Interviewer: The target is Grx2 from Pseudomonadota: MELYVYDHCPYCVRAMMIFGLKNIPFKKHVLLNDDEETPIRLVGKKVVPILVKEDGTAMPESLDIVKYIDAHYGEAILQTAVRPEIEALLAEITSYSNYLLMPRFVKLDLAEFATQSAIDYFTKKKTDYVGDFTQHFNNTPTYLARLTQDLEKLSALVMGETSLNQHLSFEDILVFPLLRNLTCVKGLRFPARLEKYIKRLSELSKVELYTSQAI

The starting minibinder is: VDEDFDMWDLFDFDMDFDEAIEVLMRKFGEELAGLSPEEKRKEAKEMYYELWEEYLARQRRRRR

In silico complex, binder last:
């Protein structure tokens, strides 16, 4: 099986997570961020992630991919319930987290940004979406002050060592990609319980953190 | 989602498909109230494809 992804895309991280958690081998294809041809050829539109199944059929949509892999390869491991307070916190953090993340992503050593053309494509499109990257980067202290409070609230909801709830669930699929991406932010200190969760889930899912590249 | 968010911005911003679906679910939260989460996602996907079709039709009209 093959996945077509951007490494930084949190929805692609959802798809990569389930393969790692279930110890399923796959071929990872990181597309240049400006590659329109490959995703259009596979699924008719420029989207990631894309799963190419063993029979050669292509499947987009991150949660459909996660559900498919969990159900069809070994025993299902994900509990389906998602606590409303987890959804609310995720929505709160994602309302501003891209102001921290997008200006940093283009500066990380990622294959989707291996060319200046890919960097420019992302920067133009996302500047139109979220505003000026330099301004947001310079406003990091304001966003970190807010994020620290929201991460303390999230830390209080952690019930397991390697899961937000008592067992692995869709809560982890929804939330870990955000937390993993936030490791690219220099100066962000995670509450101890979340830091342990992030490191442990990175190991179990085989999704690498951005800590070594933090800026 | 901001109230000034143009639905065509989903495509102009190169928004991730999953993100676009979440934006649609939030923007139409009142209209989707009472549906299960799975039903909300299904409706949002249908809206996405309808908007995509309309976006393509707008692009054809603007060429002429």
């Amino acid at each position: 099986m093959e996945l077509y992804v951007y490494d930084h895309c949190p929805y692609c991280v959802r798809a990569m997570m389930i393969f790692g958690l279930k110890n399923i081998p796959f071929k990872k294809h990181v597309l240049l961020n400006d590659d329109e041809e490959t995703p259009i050829r596979l699924v008719g539109k420029k989207v990631v992630p894309i799963l190419v199944k063993e029979d050669g059929t292509a499947m987009p949509e991150s949660l459909d991919i996660v559900k498919y892999i969990d159900a069809h390869y070994g025993e299902a491991i994900l509990q389906t319930a998602v606590r409303p307070e987890i959804e609310a916190l995720l929505a709160e953090i994602t309302s501003y987290s891209n102001y921290l993340l997008m200006p940093r992503f283009v500066k990380l050593d990622l294959a989707e940004f291996a060319t200046q053309s890919a960097i420019d494509y992302f920067t133009k499109k996302k500047t139109d979406y979220v505003g000026d990257f330099t301004q947001h980067f310079n406003n990091t202290p304001t966003y970190l002050a807010r994020l620290t409070q929201d991460l303390e609230k999230l830390s209080a909801l952690v019930m397991g060592e390697t899961s937000l709830n008592q067992h692995l669930s869709f809560e982890d699929i929804l939330v870990f990609p955000l937390l993993r991406n936030l490791t690219c932010v220099k100066g962000l200190r995670f509450p101890a319980r979340l830091e342990k969760y992030i490191k442990r889930l990175s190991e179990l899912s085989k999704v690498e953190l951005y800590t070594s590249q933090a800026i | 989602v901001d109230e000034d968010f143009d639905m065509w911005d989903l495509f102009d911003f190169d928004m991730d498909f999953d993100e676009a679906i979440e934006v649609l679910m939030r923007k139409f939260g009142e209209e989707l109230a009472g549906l299960s989460p799975e039903e909300k996602r299904k409706e949002a996907k249908e809206m996405y494809y309808e908007l995509w079709e309309e976006y393509l039709a707008r692009q054809r009209r603007r060429r002429r």

Designer: Every structure and change in binding here is a prediction, not a measurement.

Interviewer: The first step is D14T+E38K+R41I, in a loop and helix 3 of the binder. How does it affect binding strength?

Designer: The starting design, our reference, has no reliable placement on the target, so the old residues have no assignable contacts. Predicted binding strength decreases, and the placement stays uncertain.

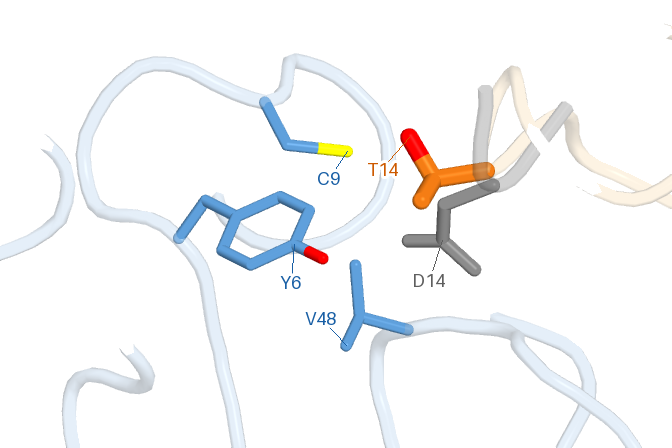
D14T near target Tyr6, Cys9 and Val48, with the old binder laid onto the new pose; old side chains are gray, new ones orange and target residues blue. In every panel, a dashed line is a polar contact in that particular model; the text counts only contacts that most of the models share.

Interviewer: Is binding preserved, improved or reduced by E19Y, in helix 2?

Designer: Reduced, in the prediction. Neither version docks convincingly, so contacts cannot say why.

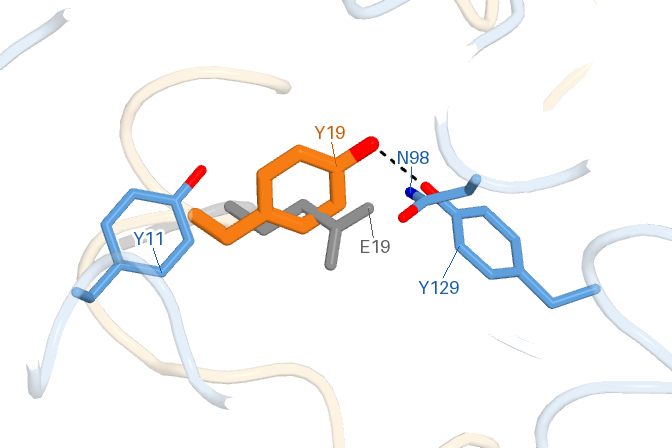
E19Y with target Tyr11, Asn98 and Tyr129.

Interviewer: F13P+D16Y+R41I changes helix 1, the following loop and helix 3. Is the effect positive, negative or null?

Designer: The computed effect is negative, again without a settled pose. Proline can disrupt a helix, but its share is unknown.

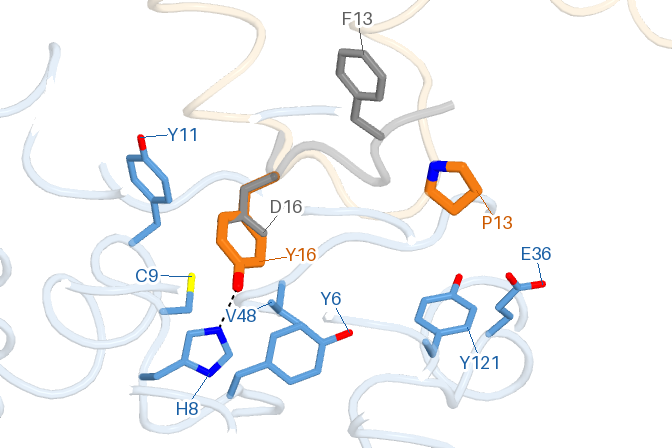
D16Y and F13P with target residues including Tyr6, Tyr11 and Tyr121.

Interviewer: Does F17Y+D18N+Y49F, in helices 2 and 3, make a weaker binder?

Designer: Yes, it is predicted to be weaker, with no dependable interface to explain it.

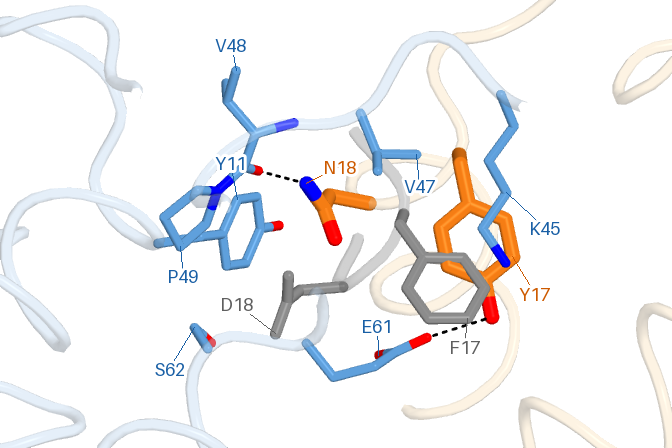
D18N and F17Y with target residues including Tyr11, Glu61 and Ser62.

Interviewer: D14A+D18N+K45P removes charges from the loop and helices 2 and 3. Is my colleague right that it binds more poorly?

Designer: The prediction agrees with your colleague. The pose remains unresolved, and we keep the starting design.

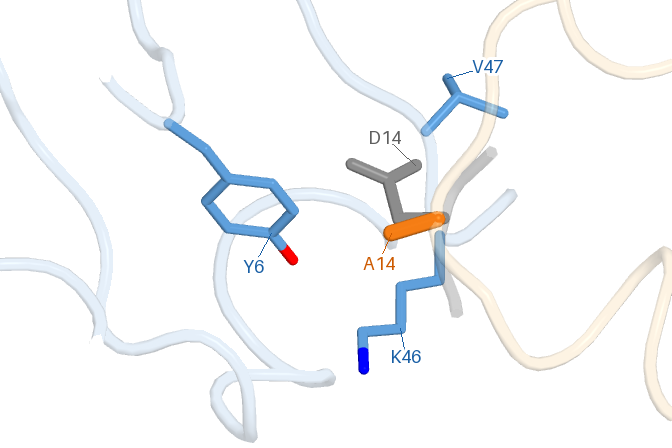
D14A near target Tyr6, Lys46 and Val47, with the old binder laid onto the new pose.

Interviewer: What is the impact of M15I+D18E+E22D, in the loop and helix 2, where the old residues have no defined partners?

Designer: Predicted binding strength increases, a credible pose appears, and this becomes the reference. Ile15 rests against the target's Tyr129. Glu18 lies against target Tyr11, Glu61 and Ser62, hydrogen-bonding to Ser62's side chain and backbone, while Asp22 hydrogen-bonds to Tyr11. Both acids also pair with target Arg14. Their new lengths may suit this polar patch, though the step isolates no single replacement.

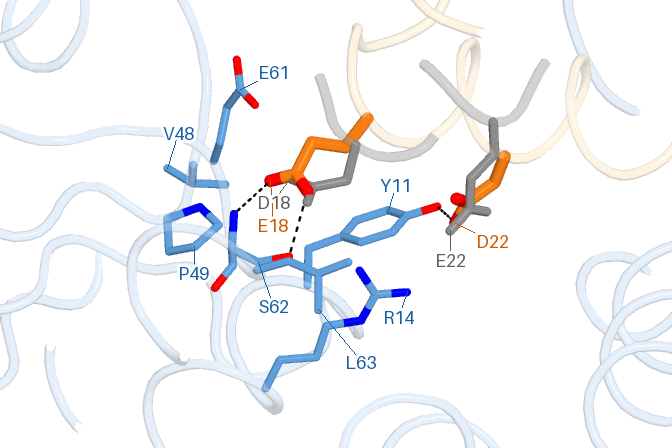
D18E and E22D with target residues including Tyr11, Arg14 and Ser62.

Interviewer: Next is F13L. In helix 1, Phe13 touches the target's Asp128 and Tyr129. Is binding preserved, improved or reduced?

Designer: Improved, as modelled, so Leu13 is carried forward. It touches only Asp128 here. Perhaps a smaller, nonaromatic side chain fits this edge more comfortably.

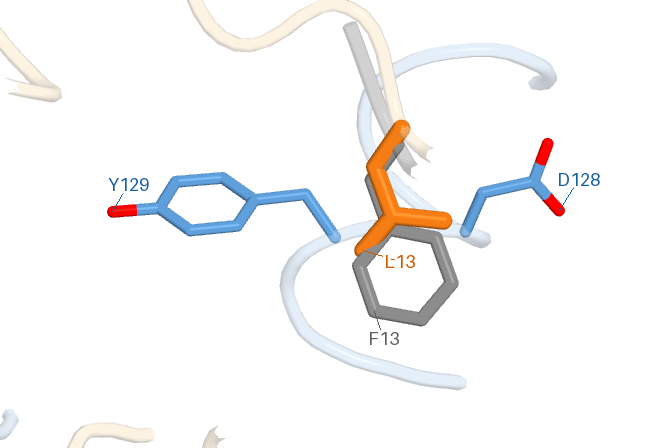
F13L with target Asp128 and Tyr129.

Interviewer: Take R26A+E38D+Y55W. Arg26, in helix 2, lies against target Ala91 and hydrogen-bonds to Thr94. In helix 3, Glu38 pairs with target Lys67, and Tyr55 has no lasting partner. Positive, negative or null?

Designer: About null in the prediction, and the reference stands. Ala26 only grazes Ala91, Asp38 keeps the salt bridge, and Trp55 finds no steady contact. Arg26's contacts seem dispensable, unless the effects cancel.

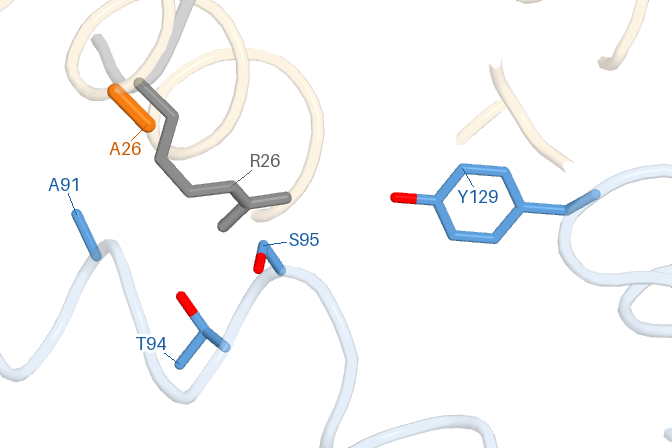
R26A with target Ala91, Thr94, Ser95 and Tyr129.

Interviewer: Now F17Y+E18D+R41K. Phe17 touches target Glu61, Glu18 holds Ser62 and Arg14, and Arg41 bridges to Glu61 and Asp64. Is this a weaker binder?

Designer: Yes, weaker by prediction, and the pose shifts. Tyr17 additionally reaches target Lys45, Val47 and Pro60. Asp18 and Lys41 keep their bridges but sit near like charges, the target's Glu61 and Lys67 respectively. The binder's Asp16 also loses its bridge to Lys125. Repulsion or the shift could be responsible.

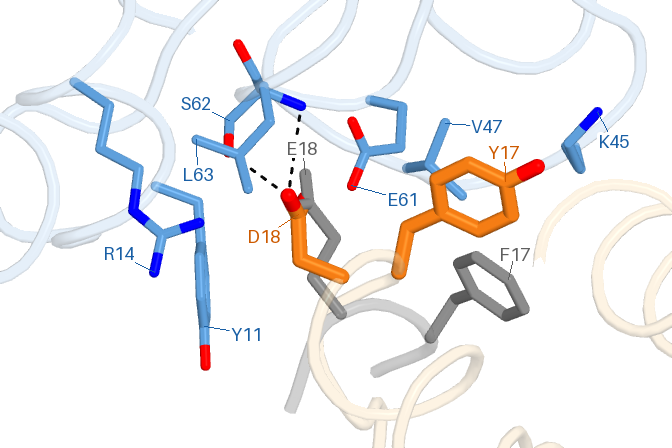
E18D and F17Y with target residues including Arg14, Lys45 and Glu61.

Interviewer: K40N replaces a helix 3 lysine that pairs with target Glu87. My colleague expects poorer binding. Is that so?

Designer: Yes, computed binding is poorer. Asn40, short and neutral, has no stable partner. The lost salt bridge is the likely cause, even though the binder's Arg41 gains contact with Leu63.

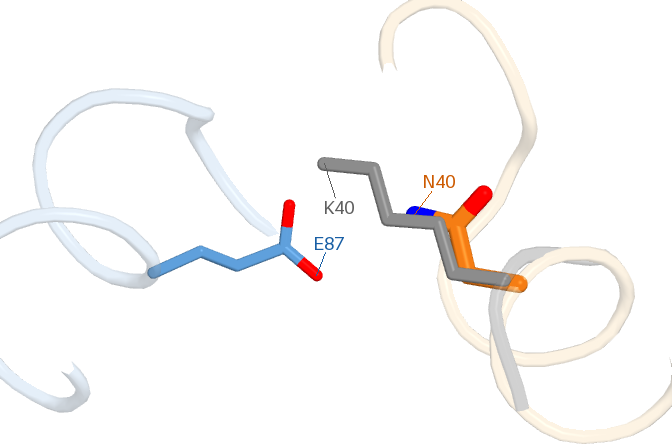
K40N with target Glu87.

Interviewer: What does L13Y do to binding strength, given that Leu13 leans on target Asp128?

Designer: Predicted strength decreases sharply. Tyr13 adds contact with Tyr129, but the neighboring binder loop changes partners. Asp16 loses its bridges to target Lys125 and Lys126, and Asp14 trades a backbone hydrogen bond to Lys125 for contacts with Lys126 and Lys46. Since phenylalanine also trails leucine, aromatic bulk here probably fits poorly.

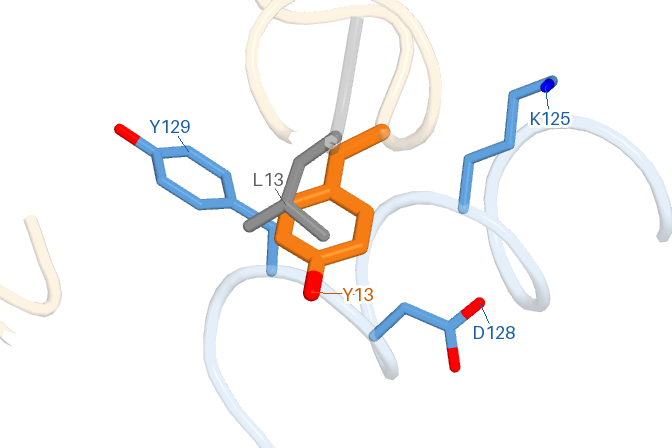
L13Y with target Lys125, Asp128 and Tyr129.

Interviewer: I15M restores the original loop residue, where Ile15 meets target Tyr129. Is binding preserved, improved or reduced?

Designer: Essentially preserved in the prediction, and Ile15 stays. Met15 covers the same ring, although the binder's Phe17 loses contact with Glu61 and its Glu19 loses a hydrogen bond to Tyr129. Either hydrophobic residue appears to serve, which suggests the earlier gain from M15I+D18E+E22D came mainly from the acids.

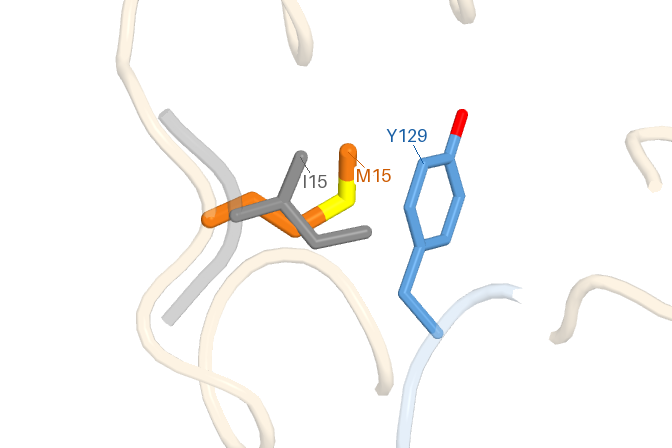
I15M with target Tyr129.

Interviewer: In helix 3, Pro37 touches target Val82. Is the effect of P37L positive, negative or null?

Designer: The modelled effect is positive, giving a new reference. Leu37 settles against target Phe170 and Leu174, and the binder's Arg41 gains contact with Leu63. Leucine plausibly buries a hydrophobic patch that proline cannot reach.

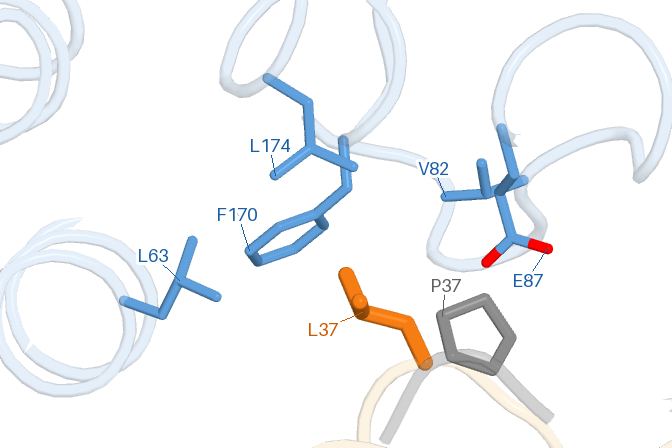
P37L with target residues including Leu63, Phe170 and Leu174.

Interviewer: Consider E18Q+D22N+K40R. The two acids bind target Tyr11 and Arg14, and Lys40 binds Glu87. Does the binder get weaker?

Designer: Much weaker, as predicted binding goes, and it no longer docks reliably. Amides can hydrogen-bond but cannot form salt bridges with Arg14. That is a likely cause, although Arg40 may contribute.

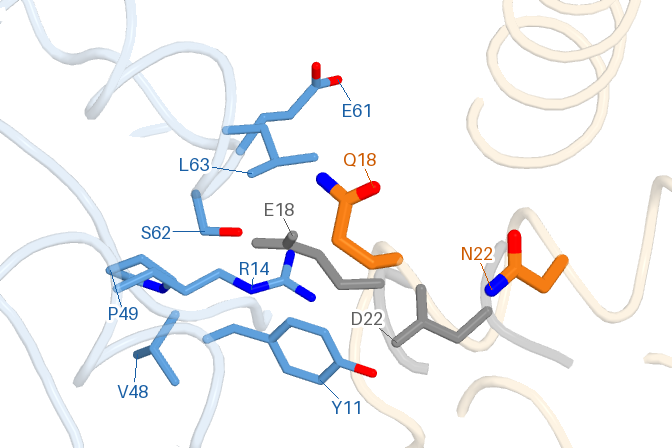
E18Q and D22N with target residues including Tyr11, Arg14 and Ser62.

Interviewer: Then F5Y+K40A+R41M. Phe5, in a loop, touches target Tyr129, while Lys40 and Arg41 pair with Glu87, Glu61 and Asp64. Is my colleague right to expect poorer binding?

Designer: Yes, far poorer in the prediction, with no trustworthy pose. Removing two positive charges facing target acids probably hurts, consistent with K40N, but Tyr5's role cannot be separated.

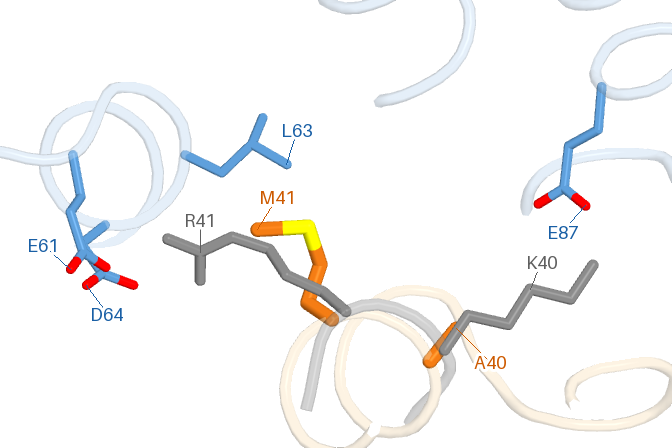
R41M and K40A with target Glu61, Leu63, Asp64 and Glu87.

Interviewer: What is the impact of D9F+D16E+E38D? Asp9, in helix 1, has no steady partner, Asp16 pairs with target Lys125 and Lys126, and Glu38 with Lys67.

Designer: Predicted binding strength increases, and all three are kept. Phe9 lies against target Tyr129, while Glu16 and Asp38 retain the salt bridges. The binder's Phe5 leaves Tyr129, its Val1 leaves Tyr99, and its Arg41 now sits near the like-charged Lys67. The new aromatic contact may outweigh those costs, but it is not tested alone.

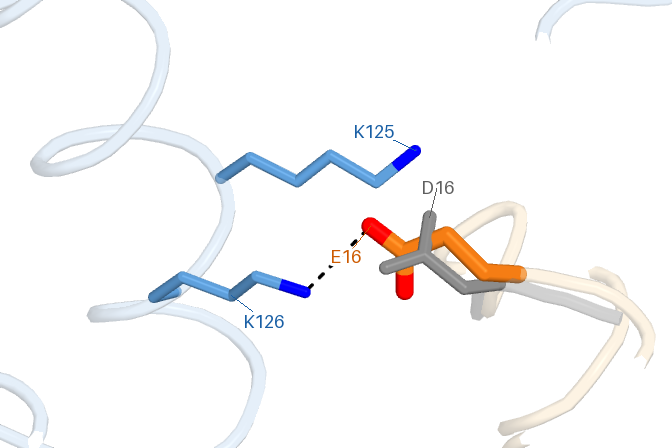
D16E with target Lys125 and Lys126.

Interviewer: Which design is best overall?

Designer: That one, with a confidently modelled interface and far better predicted binding than the start. It carries D9F+F13L+M15I+D16E+D18E+E22D+P37L+E38D: VDEDFDMWFLFDLDIEFEEAIDVLMRKFGEELAGLSLDEKRKEAKEMYYELWEEYLARQRRRRR

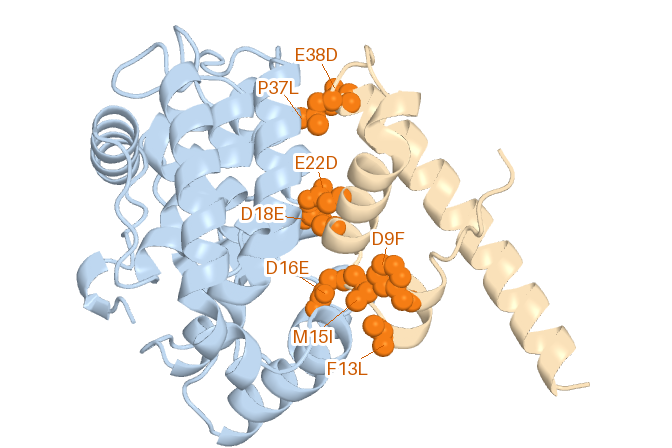
The final complex, with the target pale blue, the binder pale orange and side chains that differ from the start as orange spheres.

Interviewer: What does this target want from a binder?

Designer: The predictions favor matched charges alongside two hydrophobic contacts. The binder's Glu18 and Asp22 serve the target's Tyr11 and Arg14, with Glu18 also holding Ser62. Acids at binder positions 14 and 16 meet the Lys125 and Lys126 pair, and one at 38 meets Lys67. The binder's Lys40 faces Glu87, Arg41 faces Glu61 and Asp64, and Lys45 also pairs with Glu61.

Around the target's Tyr129, they favor Phe9, Leu13 and either isoleucine or methionine at 15. Against its Leu63, Phe170 and Leu174, they favor leucine at 37. They argue against aromatic residues at 13 and a neutral residue at 40 and, on evidence from combined replacements only, against removing the charges at 18, 22 and 41.